Q: The target is a cold shock domain-containing protein from Rhodococcus rhodochrous. Its sequence is: MTSRGVVRFWRREDGWGAIDCVQTPGGCWVHFSEVEIDGFRALDPGQEVDFEWQKPTGRVEGFAFMATQVRPVRAEHDR
The starting minibinder is: RREREEETKQFIRFLERRGFVVENFDEETLNFEVYPEGSDERYTFEPGEDDDLAYKEFFRELRPVIVSR
Structures and outcomes alike are computed, not measured: each effect comes from comparing the interface scores that a structure prediction model gives. Take E7K/R60Y first. On the binder's helix 1, E7 packs against the target's F32 and F40, hydrogen-bonds to the backbone of R41 and forms a salt bridge with R41. On helix 2, R60 pairs with the target's E34. Does this variant bring about stronger predicted binding than the starting design?

A: No, binding is predicted to weaken greatly, so the starting design remains the incumbent. The model no longer places the binder with confidence, so there are no new contacts to read. A likely reason is charge: K7 brings a positive group towards the target's R41, while Y60 cannot pair with E34 as an arginine does. The two mutations came together, so the loss can't be divided between them.

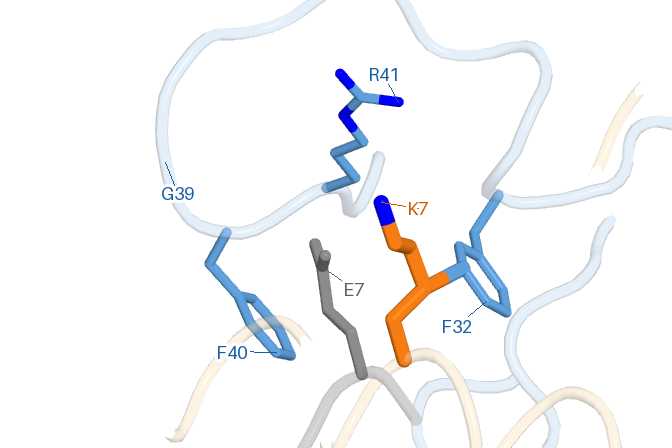
E7K beside the target's F32, G39, F40 and R41, with the old side chain in gray, the new one in orange and the target in blue. In every panel, a dashed line is a polar contact in that particular model; the text counts only contacts that most of the models share.

Q: Next is K56E/R60L/I66V, all on helix 2. K56 forms a salt bridge with the target's E36, R60 forms one with E34, and I66 only grazes V60. Is this a neutral change as far as predicted binding goes?

A: No, it's predicted to be strongly detrimental, and the incumbent stands. Again the model settles on no reliable pose. The likely trouble is that this stretch of helix 2 faces acidic target residues: E56 puts a negative charge where a positive one was, and L60 gives up a charge pair. I66V is a small trim, but nothing here tests it alone.

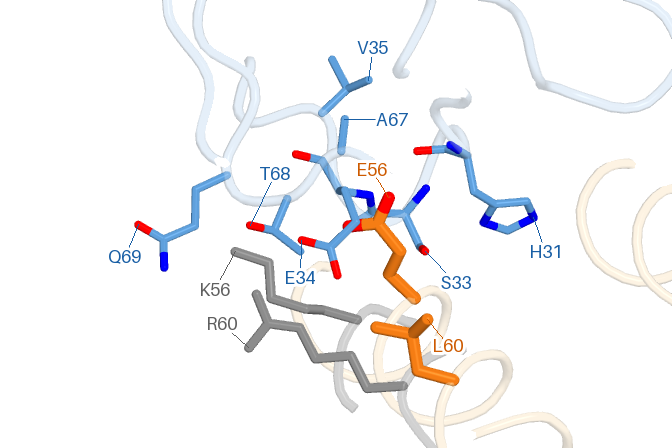
K56E and R60L, with the variant laid onto the earlier design's pose, near the target's E34 and neighbours including H31, S33 and T68.

Q: Now E3K/E7A on helix 1. E3 lightly touches the target's G39 and F40; E7 has the contacts with F32, F40 and R41 already described. Where does this variant stand relative to the incumbent in predicted binding?

A: Far behind it, so the incumbent is unchanged. No trustworthy arrangement of the complex comes out. Alanine is probably too short to span what E7 spans, and it has no polar group to hydrogen-bond to the backbone of R41. K3 may contribute too; the pairing leaves that open.

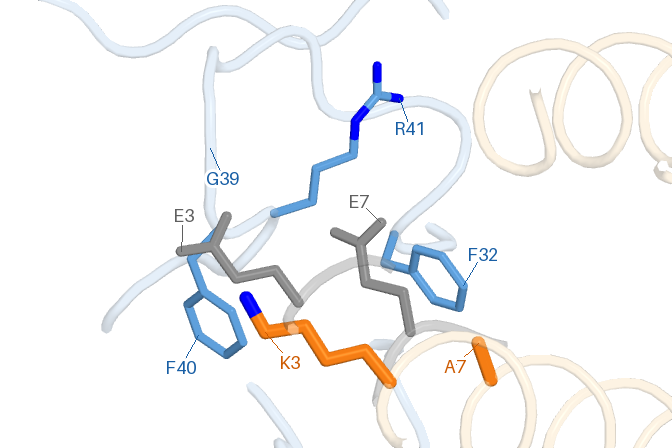
E7A and E3K beside the target's F32, G39, F40 and R41.

Q: E6W is a single mutation on helix 1, where E6 packs against the target's F40. Compared with the incumbent, has predicted binding improved?

A: No, it has declined sharply, and E6 stays. Tryptophan next to a phenylalanine might sound attractive, yet the model loses confidence in the complex. With no dependable contacts to inspect, the cause is uncertain; the sheer bulk of the new side chain is one possibility.

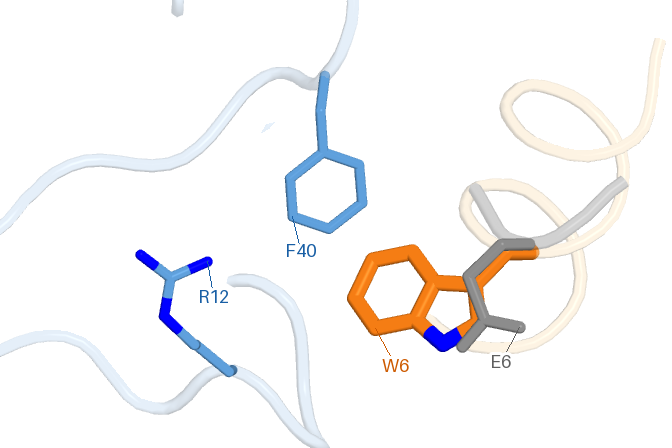
E6W beside the target's R12 and F40.

Q: What about a smaller aromatic at the same place, E6F? The residue replaced is the same E6, packed on F40. Does it represent an improvement in predicted binding?

A: No, a regression, though a plainer one than the tryptophan's. The incumbent still holds. The pose is again unreliable, so the contacts explain little. Since each mutation was tried alone, the pair does show that position 6 is predicted to tolerate neither large aromatic, with the bigger one faring worse.

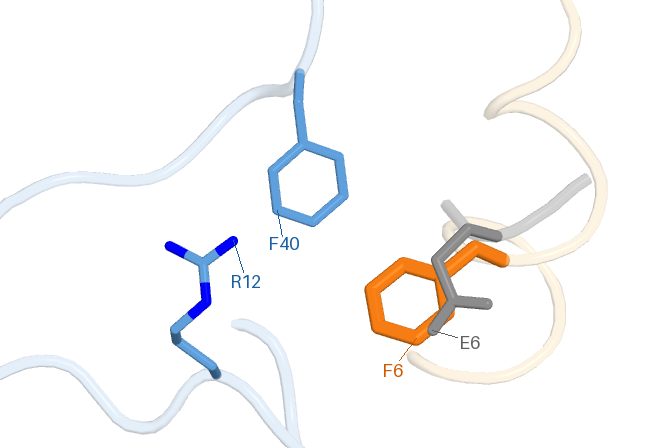
E6F beside the target's R12 and F40.

Q: Q10V/K56L touches both helices. Q10 on helix 1 packs on the target's D14, G15, F32 and F40, and its side chain hydrogen-bonds to the backbone of G15. K56 on helix 2 has its salt bridge with E36. How should this variant be ranked against the incumbent in predicted binding?

A: Above it, by a plain margin, and it becomes the new incumbent. V10 keeps its packing on D14, F32 and F40 but gives up G15, and L56 now packs on E34. Elsewhere, D52 loses a backbone hydrogen bond to R41, and Y55 loses its packing there. A nonpolar valine probably suits the two target phenylalanines better than glutamine does, but the credit is shared with K56L.

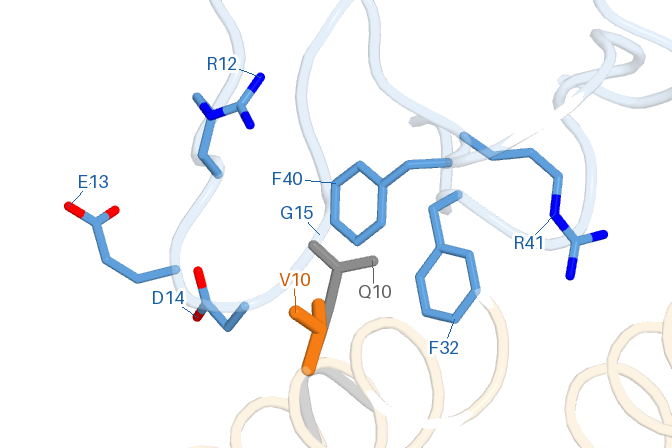
Q10V beside the target's D14, G15, F32 and F40, with R12, E13 and R41 nearby.

Q: From that incumbent, F14Y/L56F. F14, on helix 1, packs among the target's D14, W16, W29 and H31, while L56 packs on E34. Does this variant bring about stronger predicted binding?

A: No, binding is predicted to weaken greatly, and both old residues are kept. The model offers no firm pose. Tyrosine adds a polar hydroxyl to a side chain surrounded largely by aromatics, which may be poorly accommodated. L56F adds bulk at the same time, so neither mutation can be singled out.

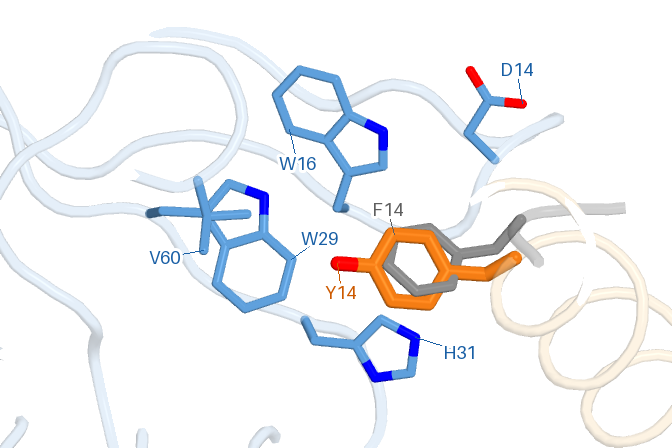
F14Y beside the target's D14, W16, W29, H31 and V60.

Q: E3G/F14V/R17M makes three mutations on helix 1. E3 packs on the target's G39, and F14 sits against D14, W16, W29 and H31. R17 packs on and pairs with the target's D14, despite lying close to the like-charged R11. Is this neutral for predicted binding?

A: No, it's strongly detrimental by prediction, and the incumbent is retained. The complex can't be placed reliably. Two losses are plausible together: valine fills far less space than phenylalanine, and methionine has no charge to offer D14. Which matters more, or whether G3 adds to the damage, the variant can't show.

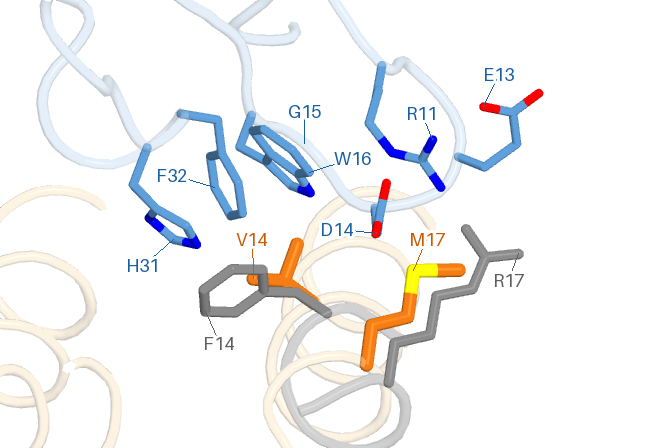
R17M and F14V, with the variant laid onto the earlier design's pose, near the target's R11, E13, D14, W16 and H31.

Q: E3Q changes only E3, still packed on the target's G39. Where does it stand relative to the incumbent in predicted binding?

A: About level with it, so the incumbent carries on with E3. Q3 packs on the same G39. Glutamine is nearly the same size as glutamate but uncharged, which suggests that a negative charge at this spot matters little.

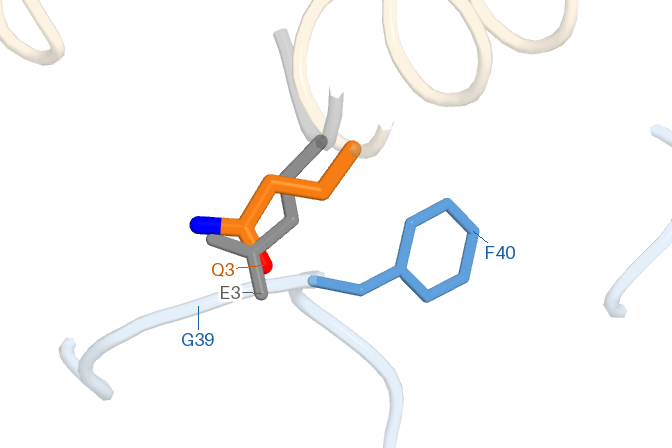
E3Q beside the target's G39 and F40.

Q: D52A is another single mutation, at helix 2. D52 forms a salt bridge with the target's R41. Compared with the incumbent, has predicted binding improved?

A: Yes, plainly, and D52A is carried forward. The salt bridge disappears, and the backbone of A52 hydrogen-bonds to R41 instead. Because the mutation stands alone, the gain belongs to it. The contacts show an exchange rather than an obvious profit, so the reason is unsettled; perhaps the salt bridge was worth little here.

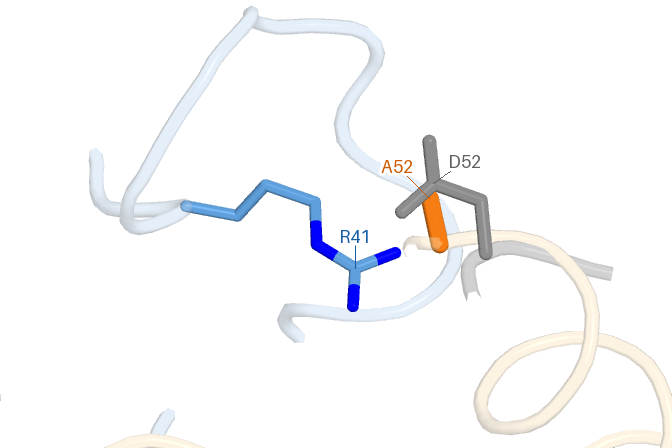
D52A beside the target's R41.

Q: R13H/R17K returns to helix 1. R13 packs on the target's E13 and D14, and its side chain hydrogen-bonds to the backbone of E13. R17 forms salt bridges with both E13 and D14. Does this variant represent an improvement in predicted binding?

A: No, a regression of plain size, and the incumbent keeps both arginines. H13 still packs on E13 and D14 and gains a hydrogen bond to D14, but K17 now pairs with D14 only. Weaker charge pairing with this acidic corner is the likely reason, since histidine is also mostly uncharged at neutral pH. The two effects aren't separated.

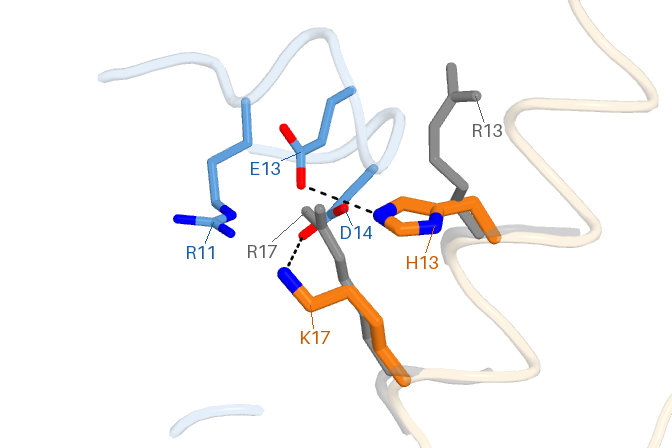
R17K and R13H beside the target's R11, E13 and D14.

Q: R4H/V10Q puts glutamine back at position 10. R4 has no steady contact with the target, and V10 packs on D14, F32 and F40. How does this variant rank against the incumbent in predicted binding?

A: Below it, plainly, so V10 and R4 remain. Q10 hydrogen-bonds to the backbone of the target's R12 and packs on D14, G15 and F32, but it loses F40. That fits the idea that a nonpolar side chain suits this spot better. H4 still finds no steady partner, though its influence can't be excluded.

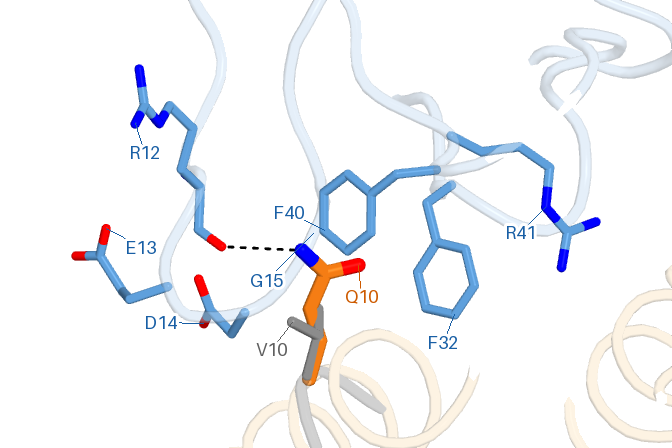
V10Q beside the target's R12, D14, G15, F32 and F40, with E13 and R41 nearby.

Q: E3D/E7Q changes two acids on helix 1. E3 packs on the target's G39. E7 packs on F32 and F40, hydrogen-bonds to the backbone of R41 and pairs with that residue's charge. Does this bring about stronger predicted binding?

A: Yes, plainly stronger binding is predicted, and this variant becomes the incumbent. Q7 keeps the hydrogen bond to the backbone of R41 and packs on F32, F40 and R41, without the salt bridge. D3 merely brushes G39 and F40, and V67 loses its packing on P56. Glutamine may do well because it keeps the reach and polarity of glutamate without a charge to bury, but E3D shares the credit.

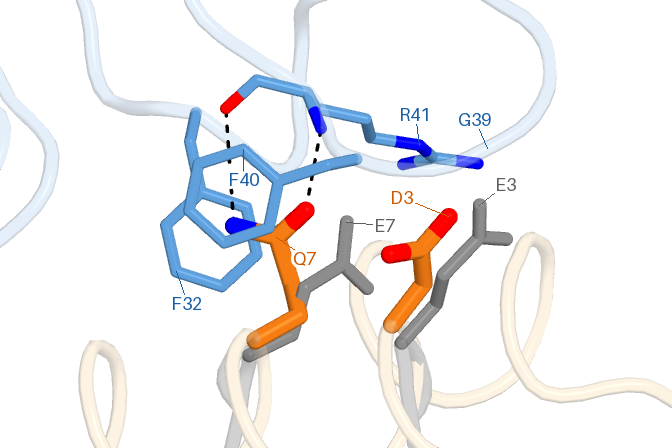
E7Q and E3D beside the target's F32, G39, F40 and R41.

Q: R18H/D51A/Y55D spans both helices. R18 forms a salt bridge with the target's E61, D51 has no steady contact, and Y55 packs on F32. Is this a neutral change for predicted binding?

A: No, it's predicted to be beneficial, by a plain margin, and all three mutations are carried forward. H18 packs on W16 and hydrogen-bonds to E61. A51 comes just within reach of R41. D55 packs on F32 and R41 and forms a salt bridge with R41. That new pairing of opposite charges is a likely contributor, but the three mutations can't be credited separately.

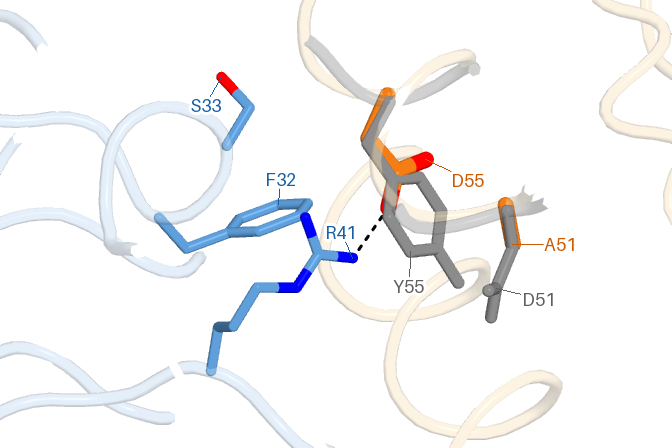
Y55D and D51A beside the target's F32, S33 and R41.

Q: D55S/R63H follows on helix 2. D55 has the contacts just described, and R63 forms a salt bridge with the target's E34. Where does this variant stand in predicted binding?

A: Far behind the incumbent, which keeps D55 and R63. S55 packs only on F32, and H63 packs on the target's M66 instead of pairing with E34. A52 gains packing on R41 and L56 on S33, but F59 loses H31, S33 and E34. Losing two charge pairs at once probably hurts, though the shares are unknown.

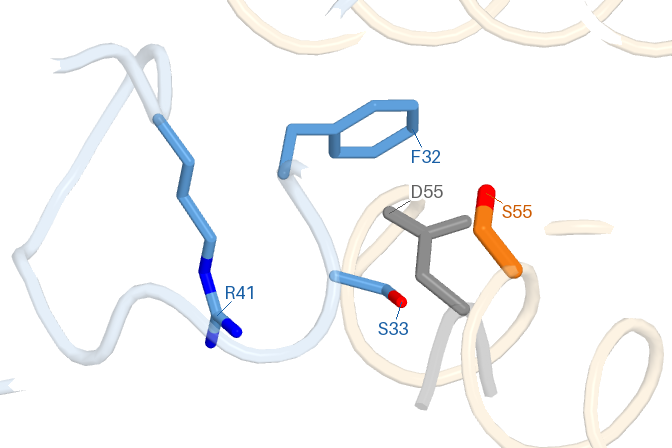
D55S beside the target's F32, S33 and R41.

Q: Q7F/V67L enlarges two side chains. Q7 packs on the target's F32, F40 and R41 and hydrogen-bonds to the backbone of R41; V67, on helix 2, packs on G58 and V60. Has predicted binding improved on the incumbent?

A: No, it has declined greatly, and the incumbent stays. There is no dependable pose to read. Phenylalanine can't supply the side-chain hydrogen bond that Q7 makes, which is a plausible cause. The extra size of L67 may also matter.

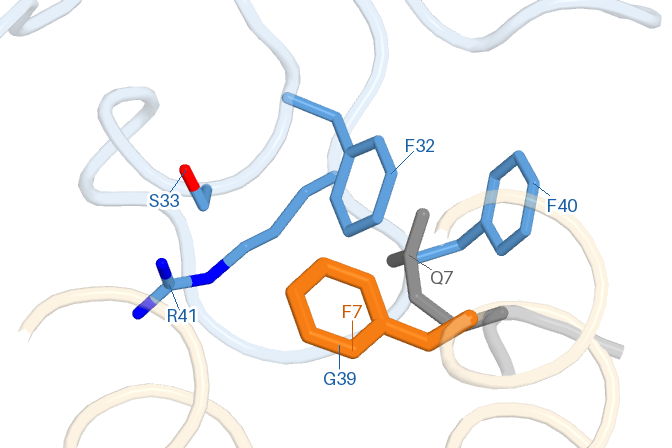
Q7F beside the target's F32, S33, G39, F40 and R41.

Q: R63I/V67A makes both changes on helix 2. R63 pairs with the target's E34, and V67 packs on G58 and V60. Does it represent an improvement in predicted binding?

A: No, a large regression, and the incumbent is kept. The binder shifts on the target. I63 packs on W29 and H31, and A67 on W29. D3 gains G39 and P64 gains the target's M66, while V10 loses E13, H18 loses W16 and D55 loses F32. Isoleucine can't replace the charge pair with E34, a likely part of the problem, but V67A is tangled up in the result.

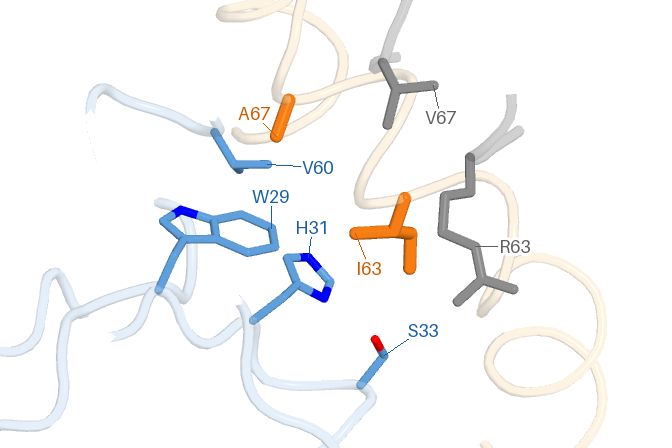
V67A and R63I, with the old binder laid onto the new pose, near the target's W29, H31, S33 and V60.

Q: R17K/F59H/V67A combines three. R17 packs on and pairs with the target's E13 and D14, F59 on helix 2 packs on W29, H31, S33 and E34, and V67 packs on G58 and V60. How does this variant rank in predicted binding?

A: Far below the incumbent, which remains in place. K17 keeps both salt bridges but packs only on D14. H59 holds W29 and H31 and loses S33 and E34, while A67 makes only slight contact with G58, R59 and V60. D3 gains packing on G39. Histidine's smaller, more polar ring is a reasonable suspect, without being proven the main one.

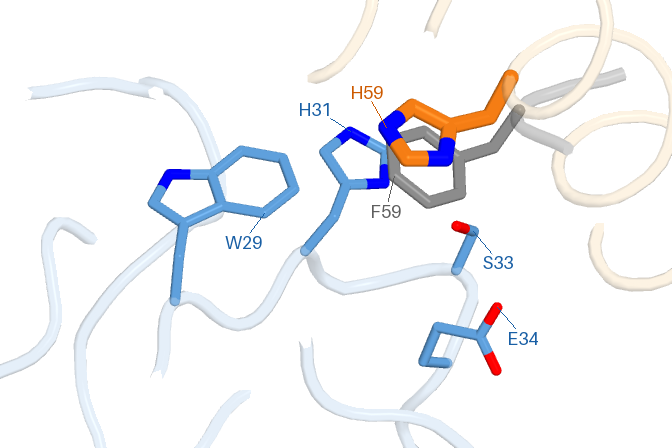
F59H beside the target's W29, H31, S33 and E34.

Q: F14H/F59T replaces a phenylalanine on each helix. F14 packs on the target's D14, W16, W29 and H31; F59 packs on W29, H31, S33 and E34. Does this variant bring about stronger predicted binding?

A: No, binding is predicted to weaken greatly, and both phenylalanines stay. The model can't place the complex with confidence. Both replacements are smaller and more polar, so a loss of packing around W29 and H31 is the likely reason, with the two shares unresolved.

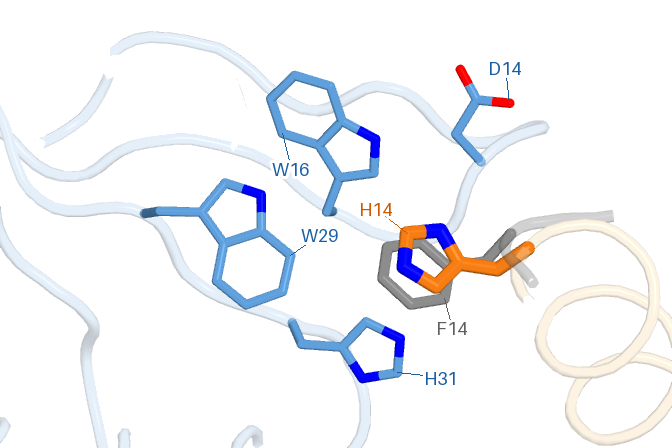
F14H beside the target's D14, W16, W29 and H31.

Q: Which design is the overall best, and how does it compare with the start?

A: It is the incumbent set by R18H/D51A/Y55D, which also carries E3D, E7Q, Q10V, D52A and K56L. It is predicted to bind far better than the starting design, with a confidently modelled interface. Whether it binds in reality is unknown.
The final sequence is: RRDREEQTKVFIRFLERHGFVVENFDEETLNFEVYPEGSDERYTFEPGEDAALADLEFFRELRPVIVSR

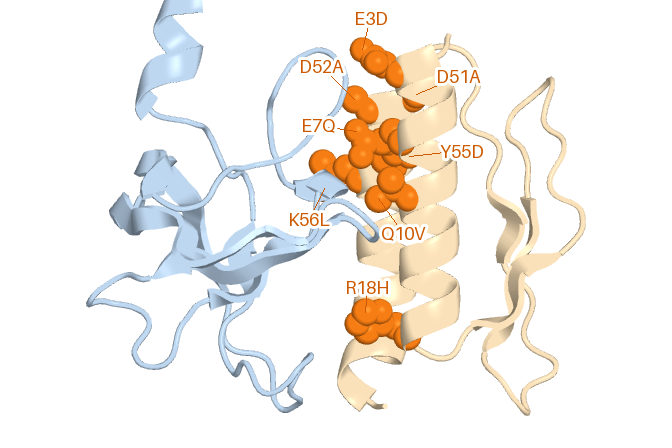
The whole final complex, with the target in pale blue, the binder in pale orange and the side chains that differ from the start as orange spheres.

Q: What, then, does this target want from a binder?

A: The predictions favor a large, nonpolar aromatic at positions 14 and 59, set against the target's W29 and H31. Every replacement tried there, whether smaller or more polar, came with a large loss, though always alongside other mutations.

Near the target's F32, F40 and R41, they favor valine at 10 and glutamine at 7, a side chain that both packs and hydrogen-bonds to the backbone of R41. Lysine, alanine and phenylalanine at 7 all appeared in much weaker variants. Position 6 is clearer, because its mutations were tested alone: keep the glutamate and avoid large aromatics.

Charge should complement the target. Arginines at 13 and 17 suit its E13 and D14, and arginines at 60 and 63 suit its E34; the replacements tested all sat in weaker variants. Aspartate at 55 can pair with R41. Yet not every salt bridge is worth keeping: D52A, tested alone, improves the prediction while removing one.

At 56, leucine arrived with a gain, whereas glutamate and phenylalanine arrived with large losses. Valine at 67 is the safer choice over alanine or leucine, and histidine at 18 came in with a gain, but none of these was isolated. Position 3 is forgiving of glutamine, which changed almost nothing by itself.